# Mutations in an antibody Fv directed at a nitrite reductase small subunit

A protein surface built mostly from loops poses a mixed chemical problem. At this site on the small subunit of nitrite reductase (NADH) from Actinomycetes, nonpolar side chains lay among charged groups and exposed backbone, so a binder had to cover the former without stranding the latter. All structures and changes in binding described here were predicted by computation, and none was observed experimentally.

Target sequence: MTVLNDVQVWTTACAYDRLIPGRGVGVLLDDGTQAALFRLDDGSVHAVGNIDPFSGAAVLSRGIVGDRGGRATVQSPLLKQAFALDDGSCLDDPRVSVPVYQVRVTPEGEIQIAA

Starting Fv: VH: QVQLVQSGAEVKKPGSSVKVSCKASGGIISRLAISWVRQAPGQGLEWMGWIVQILDASNYAQKFQGRVIITADESSNTAYMELNSLKSEDTAVYYCAKAKEREDDGDYSTPGEPLDIWGQGTMVTVSS VL: DIVLTQTPLSLPVSLGDQASISCRSSQSIVFSNGDTLLHWYLQKPGQSPKLLIYKVSNRFSGVPDRFSGSGSGTDFTLKISRVEAEDLGVYFCSQASPKLQLTFGAGTKLELK

Structure prediction before any mutation:
Amino acid sequence: MTVLNDVQVWTTACAYDRLIPGRGVGVLLDDGTQAALFRLDDGSVHAVGNIDPFSGAAVLSRGIVGDRGGRATVQSPLLKQAFALDDGSCLDDPRVSVPVYQVRVTPEGEIQIAA
Amino acid sequence: QVQLVQSGAEVKKPGSSVKVSCKASGGIISRLAISWVRQAPGQGLEWMGWIVQILDASNYAQKFQGRVIITADESSNTAYMELNSLKSEDTAVYYCAKAKEREDDGDYSTPGEPLDIWGQGTMVTVSS
Amino acid sequence: DIVLTQTPLSLPVSLGDQASISCRSSQSIVFSNGDTLLHWYLQKPGQSPKLLIYKVSNRFSGVPDRFSGSGSGTDFTLKISRVEAEDLGVYFCSQASPKLQLTFGAGTKLELK
């Protein structure tokens, strides 16, 4: 028997209804990681790393939400590279990605993020 | 049209701090990517850091990590550079400069774009 | 850290000469979006630096067409086709590729023979 000793820590970010579609918020996770949380027009929620790997600045929550080839994206506000919200890949450079975090909406209507 | 006017020269003792101001006119400081660059006498240019206040973003050269604090105050339209624990090697002219706006984004300037407007410089002398 | 190496450090000229200044980066400075954030500045004695060329080859507003920039990858060049007295001073290249961390070359002093 193999047991994985995983500790899943969920951080409450905000109420679902407070998150504006097409906009992001920064969330500080319990391990000090900064996440960028987005709500899309279809009601789905996504969380990625907030650090833009091309600038080193924690600004992706301030980016422009968009779409490329049917994939939802966030475009960095500094150098304009786009990251797919589904897998974190950079559409402008396939060697680069950002982390993607699990999200859930609780029965009470809160968005939670796990690293 | 943007102009950057810096505070006057300062003489400081080793171990003290200096805070140089950079007041913008013809533009809104919070939307400008402001870099600080220094030049020791007879030496080249040395980048210290930048701030883009509207993005809540800043970056510092590793050499100055822990000693430099770059801030901006939108109400006074002024950026500041504070350098702590001064040494004689910190004697230099300190410039503020703004990055040019990208052609495809007119709302704020972006660090990494060229520095198109420079302040007049502020001489800081550190002597014992 | 990316190092920019300028050569020569001193370039004596006669007025009317062509001048060529090299800036070499320690690694490629091309971003994925196609930008190469390599810029050139001139600092005349007693003055703040002034922008000449940005993103390798674009002349800034008011810069005479005798100035041209070229290069790719790690090797970049500033050329002055006919040096005038107002062109004398120190030329710096700069870059910002990794993490928008700016660095400058050590400078090239353009001076009369």

The prefixes H: and L: mark the binder's heavy and light chains, and unprefixed residues belong to the target. Numbering runs sequentially along each chain rather than by an antibody scheme. Each variant was built on the running best and compared with it.

## The light-chain loops and their heavy-chain partners

Variant 1 was H:p.Pro111Phe + L:p.Lys99Asp. H:Pro111, in CDR-H3, rested against Leu78, while L:Lys99, in CDR-L3, hydrogen-bonded to the backbone of Pro53 and Phe54 and contacted Ser55. The pair was predicted to impair binding severely. No reliable binding geometry emerged, so neither the added bulk nor the charge reversal could be singled out.

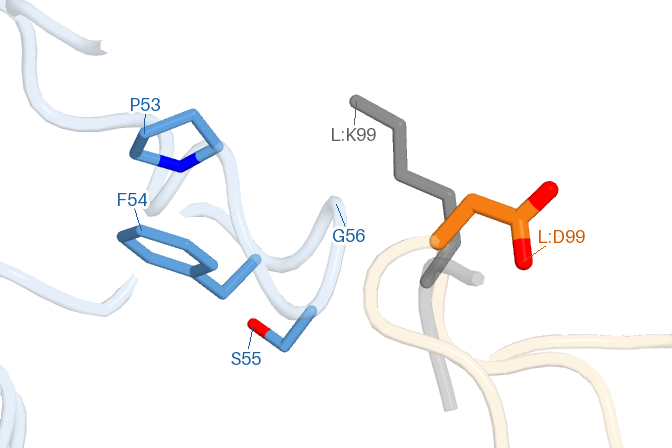
L:p.Lys99Asp overlaid on the earlier pose beside Pro53, Phe54, Ser55 and Gly56, with the old side chain gray, the new one orange and the target blue. Here and below, any dashes link polar atoms that lie close in one sampled model; some don't hold up in repeat predictions, and the text doesn't count them.

Variant 2, L:p.Lys99Ile + L:p.Leu100Asn, changed the same lysine and its neighbor, which lay against Ser55 and Leu79. It came out far behind in the prediction and could not be placed with confidence. A polar amide may have suited Leu79 poorly, although the isoleucine could equally have been responsible.

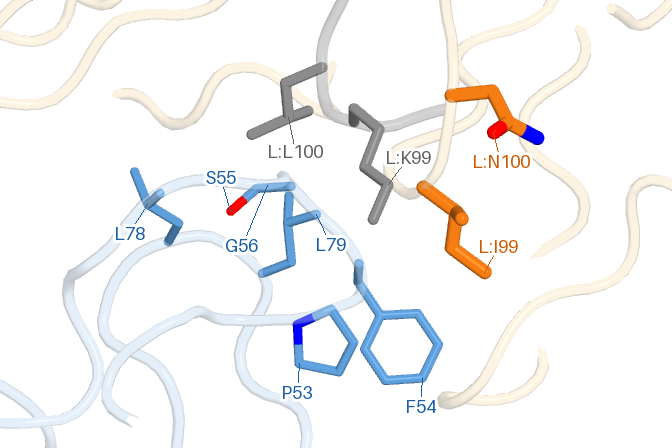
L:p.Lys99Ile + L:p.Leu100Asn with Pro53 to Gly56, Leu78 and Leu79.

In variant 3, H:p.Asp56Arg + L:p.Ser32Phe replaced a CDR-H2 aspartate that grazed Arg62 and a CDR-L1 serine that contacted Phe54 and Asp93 and hydrogen-bonded to Gln81. The result was inferior by the score. H:Arg56 lay against Arg62, bringing two positive charges together, and L:Phe32 met Asp92 instead of the serine's partners. H:Arg102 also left Lys80, and L:Asn33 lost its hydrogen bond to the Leu79 backbone. Repulsion and the lost polar contacts were both plausible costs.

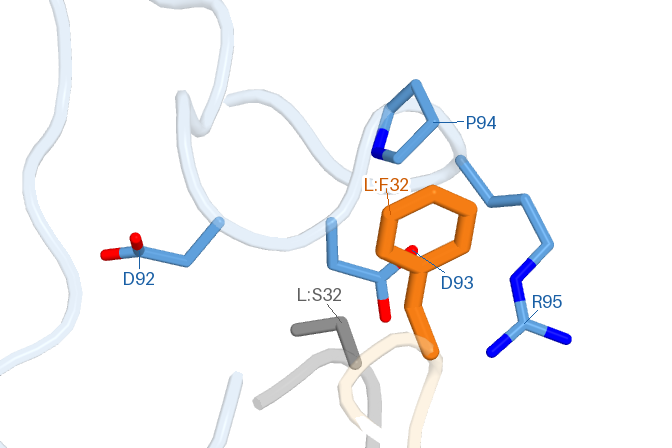
L:p.Ser32Phe near Asp92, Asp93, Pro94 and Arg95, with the old binder overlaid on the new pose.

Variant 4, H:p.Thr110Trp + L:p.Phe31Lys, altered the CDR-H3 threonine on Leu78 and the CDR-L1 phenylalanine on Leu79. Binding was predicted to weaken greatly, and the pose became uncertain. The indole may have been too large, or the lysine's charge ill suited to a leucine surface.

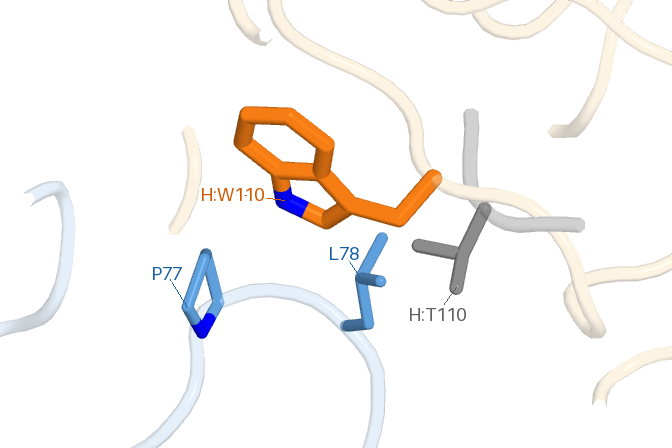
H:p.Thr110Trp beside Pro77 and Leu78.

Variant 5 carried only L:p.Ser32Arg, at the serine adjoining Phe54, Gln81 and Asp93. This mutation was predicted to be very harmful, leaving no dependable pose. A nearby aspartate was evidently not enough to make arginine welcome, perhaps because the long side chain fitted poorly where serine had sat.

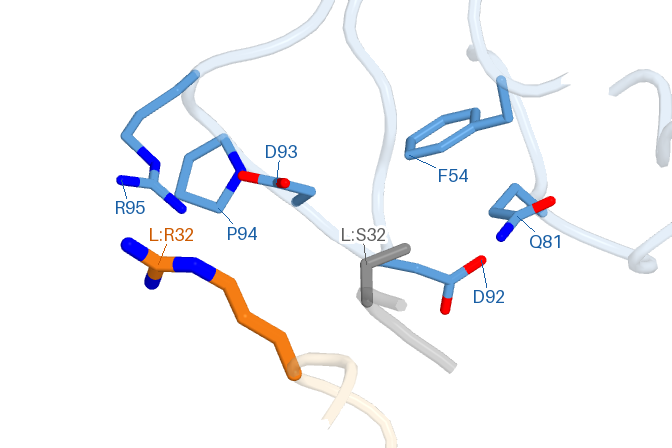
L:p.Ser32Arg with Phe54, Gln81 and Asp92 to Arg95.

Variant 6, H:p.Ala57Trp + L:p.Ser32Leu, changed that serine again, along with a CDR-H2 alanine in light contact with the target's Ala57 and Val59. It was far inferior by the score, with no convincing placement. Both mutations added bulk, so crowding at either position was possible.

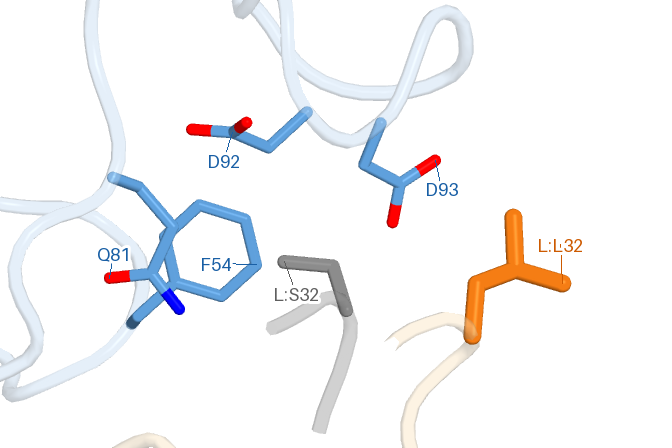
L:p.Ser32Leu overlaid on the earlier pose near Phe54, Gln81, Asp92 and Asp93.

## CDR-H3 and the loop from Pro53 to Ala57

Variant 7 was H:p.Gly112Leu + L:p.Lys99Pro. The CDR-H3 glycine had no stable target contact, and the lysine bonded to the backbone of Pro53 and Phe54. This combination was predicted to improve binding and became the running best.

The new residues made only light contacts, H:Leu112 with Leu79 and L:Pro99 with Pro53 through Gly56. Elsewhere, H:Trp50 settled against Ser55 and Leu78, and H:Asn59 against Gly56. H:Ile54 lost its backbone hydrogen bond to Arg62, H:Arg102 left Lys80, and the salt bridge from H:Asp105 to Lys80 disappeared. Both mutations restrict backbone freedom and may have reseated the Fv, though their shares could not be separated. The lysine was thus dispensable in this pairing.

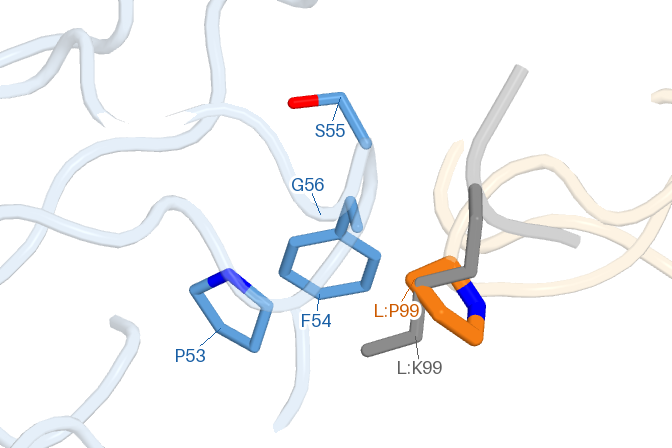
L:p.Lys99Pro beside Pro53, Phe54, Ser55 and Gly56.

Variant 8, H:p.Ser109Tyr + H:p.Pro111Gly, replaced a CDR-H3 serine that skimmed Leu78 and the proline resting on it. The variant fell far behind in the prediction and had no trustworthy pose. As in variant 1, removing this proline accompanied a large loss, suggesting that its ring shaped the loop, but both variants carried a second mutation.

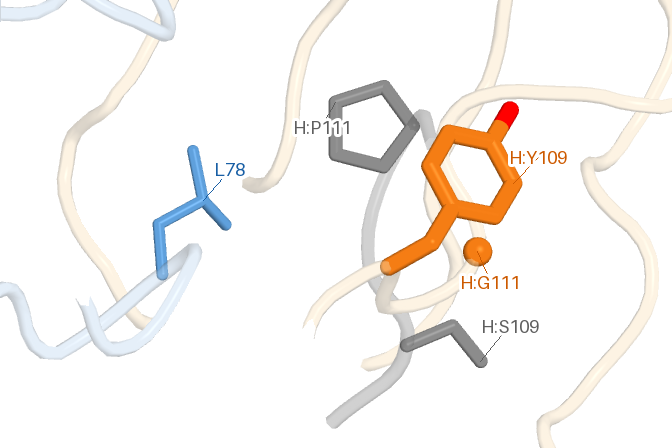
H:p.Ser109Tyr + H:p.Pro111Gly overlaid on the earlier pose near Leu78.

## CDR-H2 and the surface around Arg62

Variant 9 introduced H:p.Ser58Tyr at a CDR-H2 position that only brushed Gly56 and Ala57. It was predicted to strengthen binding and was carried forward. The tyrosine touched those residues just as lightly, while H:Asp56 gained packing against Arg62. L:Ser32 lost its Phe54 contact and its hydrogen bond to Gln81, and L:Leu100 lost a backbone hydrogen bond with Phe54. The tyrosine's own contacts did not explain the gain, which may have come from a shift in the loop.

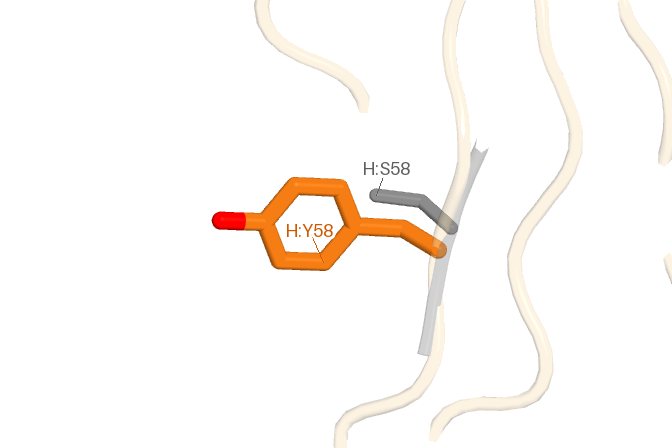
H:p.Ser58Tyr, with no target residue close enough to be drawn.

Variant 10, H:p.Leu55Ile, changed a CDR-H2 residue that made a backbone hydrogen bond to Arg62 and lay against Pro77 and Leu78. The mutation was predicted to be harmless but offered no gain and was not kept. Isoleucine preserved all these contacts, as might be expected of a similarly nonpolar isomer.

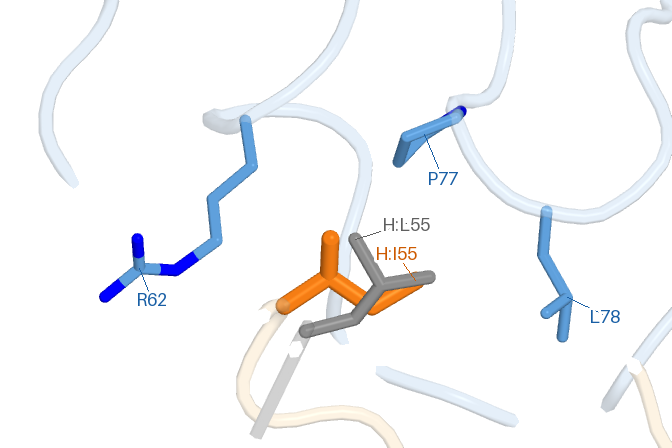
H:p.Leu55Ile with Arg62, Pro77 and Leu78.

Variant 11, H:p.Leu55Ile + H:p.Asp56Glu, repeated that mutation and lengthened the aspartate, which by then packed against Arg62 and formed a salt bridge with it. It came out about level in the prediction, and the running best stood. Glutamate kept both interactions, and H:Ile55 retained its packing but not the backbone hydrogen bond. The flexible arginine could apparently accommodate either acid.

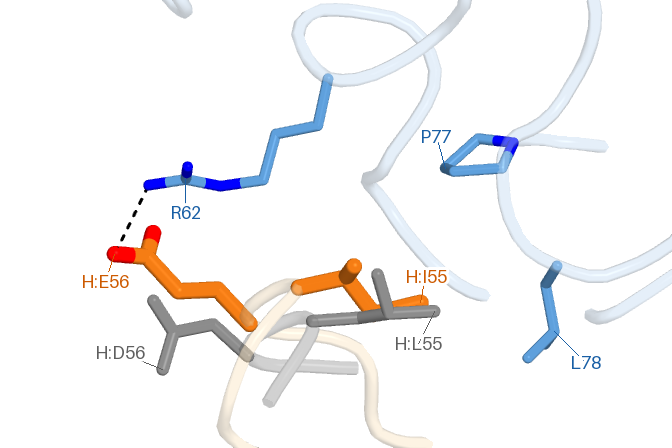
H:p.Leu55Ile + H:p.Asp56Glu with Arg62, Pro77 and Leu78.

In variant 12, H:p.Val52Thr + H:p.Ala57Arg altered two CDR-H2 residues in marginal contact, the valine with Leu78 and the alanine with the target's Ala57 and Val59. A large weakening of binding was predicted, and the binding geometry was unresolved. Together with variant 6, this hinted at limited room around H:Ala57, although a hydroxyl beside Leu78 might also have been costly.

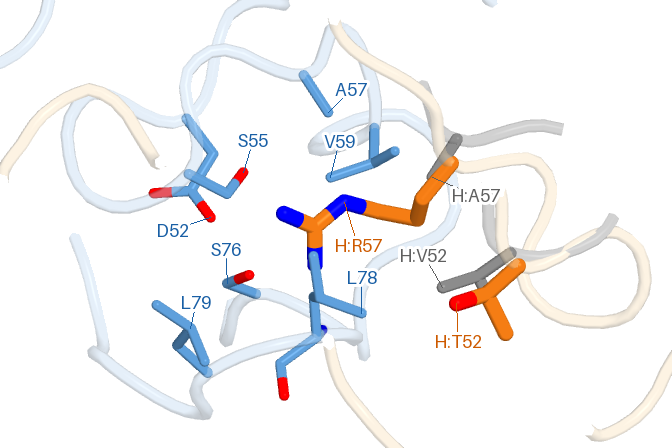
H:p.Val52Thr + H:p.Ala57Arg overlaid on the earlier pose near Ser55, Ala57, Val59, Leu78 and Leu79.

## The segment from Pro77 to Lys80

Variant 13 was H:p.Leu55Lys + H:p.Thr110Val. The leucine contacted Arg62, Pro77 and Leu78, and the threonine lay on Leu78. Superior by the score, this variant became the running best.

H:Lys55 kept the backbone hydrogen bond to Arg62 and the Leu78 contact, but left Pro77 and brought its charge near Lys80. H:Val110 packed against Leu79, which L:Leu100 no longer did. H:Val52 closed onto Leu78, and H:Tyr108 gained a hydrogen bond to that residue's backbone. H:Asp56 traded its salt bridge for a backbone hydrogen bond to Arg62. Replacing threonine's hydroxyl with a methyl plausibly suited the leucine pair, and the new contacts may have outweighed any repulsion, but neither mutation was tested alone.

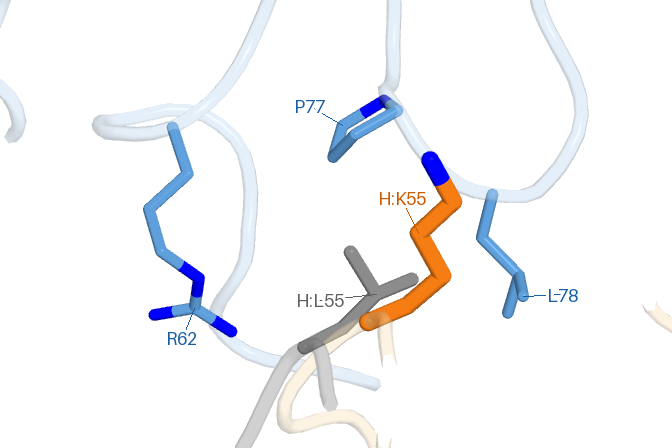
H:p.Leu55Lys with Arg62, Pro77 and Leu78.

Variant 14, H:p.Lys55Leu + H:p.Tyr58Thr, replaced the lysine lying on Leu78 near Lys80 and the tyrosine that grazed Ala57. It was predicted to impair binding. H:Leu55 regained Pro77, H:Thr58 lightly touched Gly56 and Ala57, and L:Phe31 and L:Leu100 packed against Leu79. However, the contacts newly made by H:Val52, H:Asp56 and H:Tyr108 in variant 13 were lost. Relieving the like-charge pairing did not compensate, possibly because the lysine, the tyrosine or both supported that arrangement.

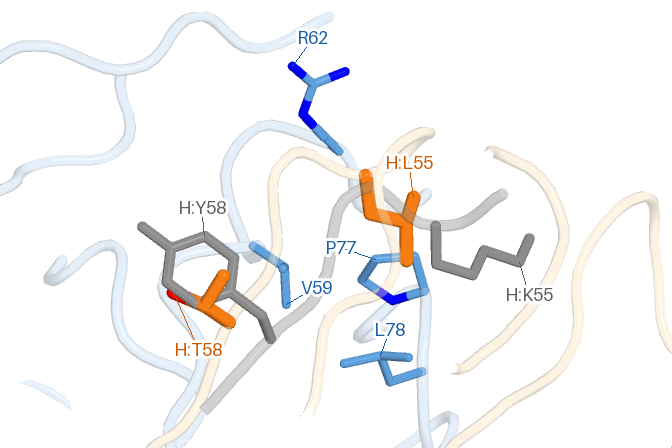
H:p.Lys55Leu + H:p.Tyr58Thr with Val59, Arg62, Pro77 and Leu78.

Variant 15, H:p.Tyr108Ile, removed a CDR-H3 tyrosine that packed against Leu78 and hydrogen-bonded to Lys80 and to the backbone of Pro77 and Leu78. It came out behind in the prediction. Isoleucine held no stable target contact, although L:Leu100 returned to Leu79. The position probably needed tyrosine's reach and hydrogen bonding, which a shorter, purely nonpolar side chain could not supply.

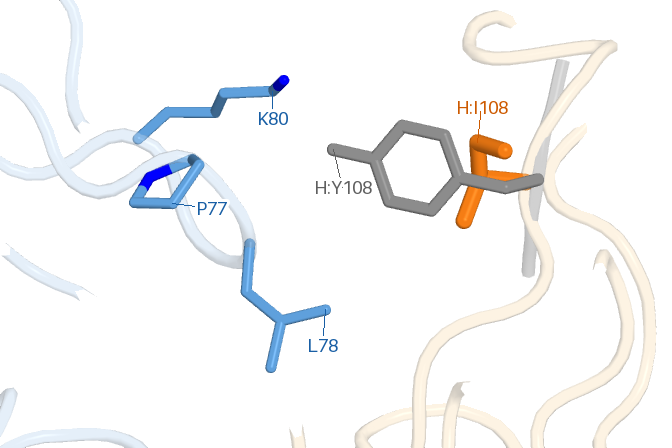
H:p.Tyr108Ile beside Pro77, Leu78 and Lys80.

Variant 16, H:p.Asp56Gly + H:p.Tyr108Ile, combined that mutation with removal of the aspartate that packed against Arg62 and made a backbone hydrogen bond to it. The pair was predicted to be harmful and was not retained. H:Gly56 only skimmed Val59 and Arg62, and H:Ile108 again lacked a steady partner. H:Val110 left Leu79, while H:Pro111 gained contact with Leu78. Loss of the tyrosine could have accounted for the outcome, leaving the glycine's effect uncertain.

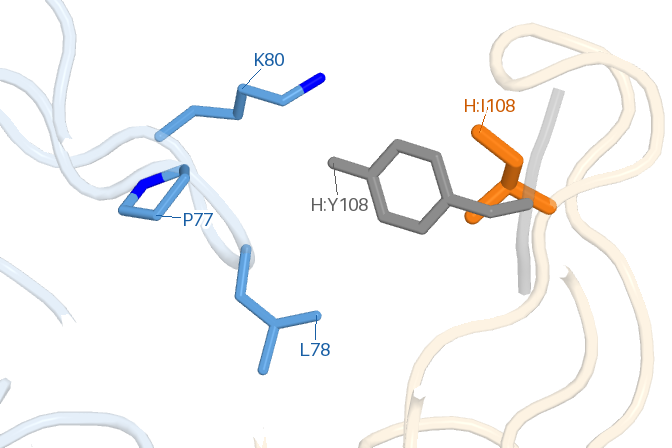
H:p.Tyr108Ile in variant 16, with Pro77, Leu78 and Lys80.

## The interface as a whole

The best design overall was variant 13, carrying H:p.Leu55Lys + H:p.Ser58Tyr + H:p.Thr110Val + H:p.Gly112Leu + L:p.Lys99Pro. It came out far ahead of the starting Fv in the prediction, although confidence in its modelled interface was only moderate.

Final Fv: VH: QVQLVQSGAEVKKPGSSVKVSCKASGGIISRLAISWVRQAPGQGLEWMGWIVQIKDAYNYAQKFQGRVIITADESSNTAYMELNSLKSEDTAVYYCAKAKEREDDGDYSVPLEPLDIWGQGTMVTVSS VL: DIVLTQTPLSLPVSLGDQASISCRSSQSIVFSNGDTLLHWYLQKPGQSPKLLIYKVSNRFSGVPDRFSGSGSGTDFTLKISRVEAEDLGVYFCSQASPPLQLTFGAGTKLELK

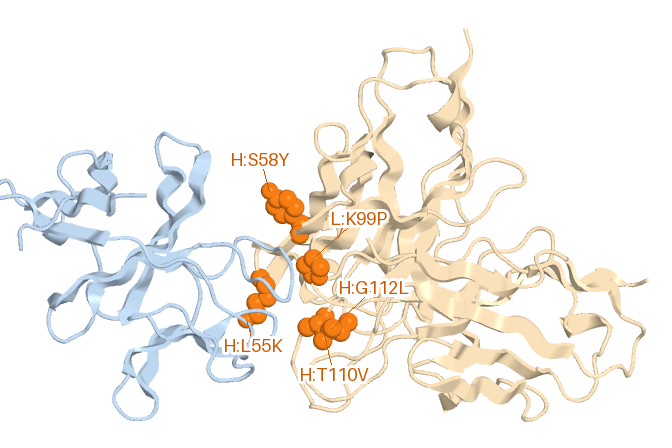
The final complex, with the target pale blue, the binder pale orange and the side chains that differ from the start as orange spheres.

The predictions favored nonpolar cover for the target's leucine pair, with H:Trp50, H:Val52 and the hydrocarbon stem of H:Lys55 on Leu78, and H:Val110 and H:Leu112 on Leu79. Beside them they favored tyrosine at H:108, combining packing with hydrogen bonds to Lys80 and the exposed backbone. Arg62 was held by backbone hydrogen bonds from H:Lys55 and H:Asp56. Acidic residues suited H:56, although the final design had no salt bridge there.

On the other loop, L:Phe31 and L:Pro98 covered Phe54, H:Trp50 and L:Leu100 met Ser55, and H:Asn59 bonded to the Ser55 backbone and contacted Gly56. Tyrosine at H:58 and, paired with H:Leu112, proline at L:99 were favored despite little direct contact.

The clearest changes to avoid were arginine at L:32 and isoleucine in place of H:Tyr108. On weaker evidence from paired mutations, the predictions also disfavored other large residues at L:32, bulk at H:57, a positive charge at H:56, loss of H:Pro111, and tryptophan at H:110 together with lysine at L:31.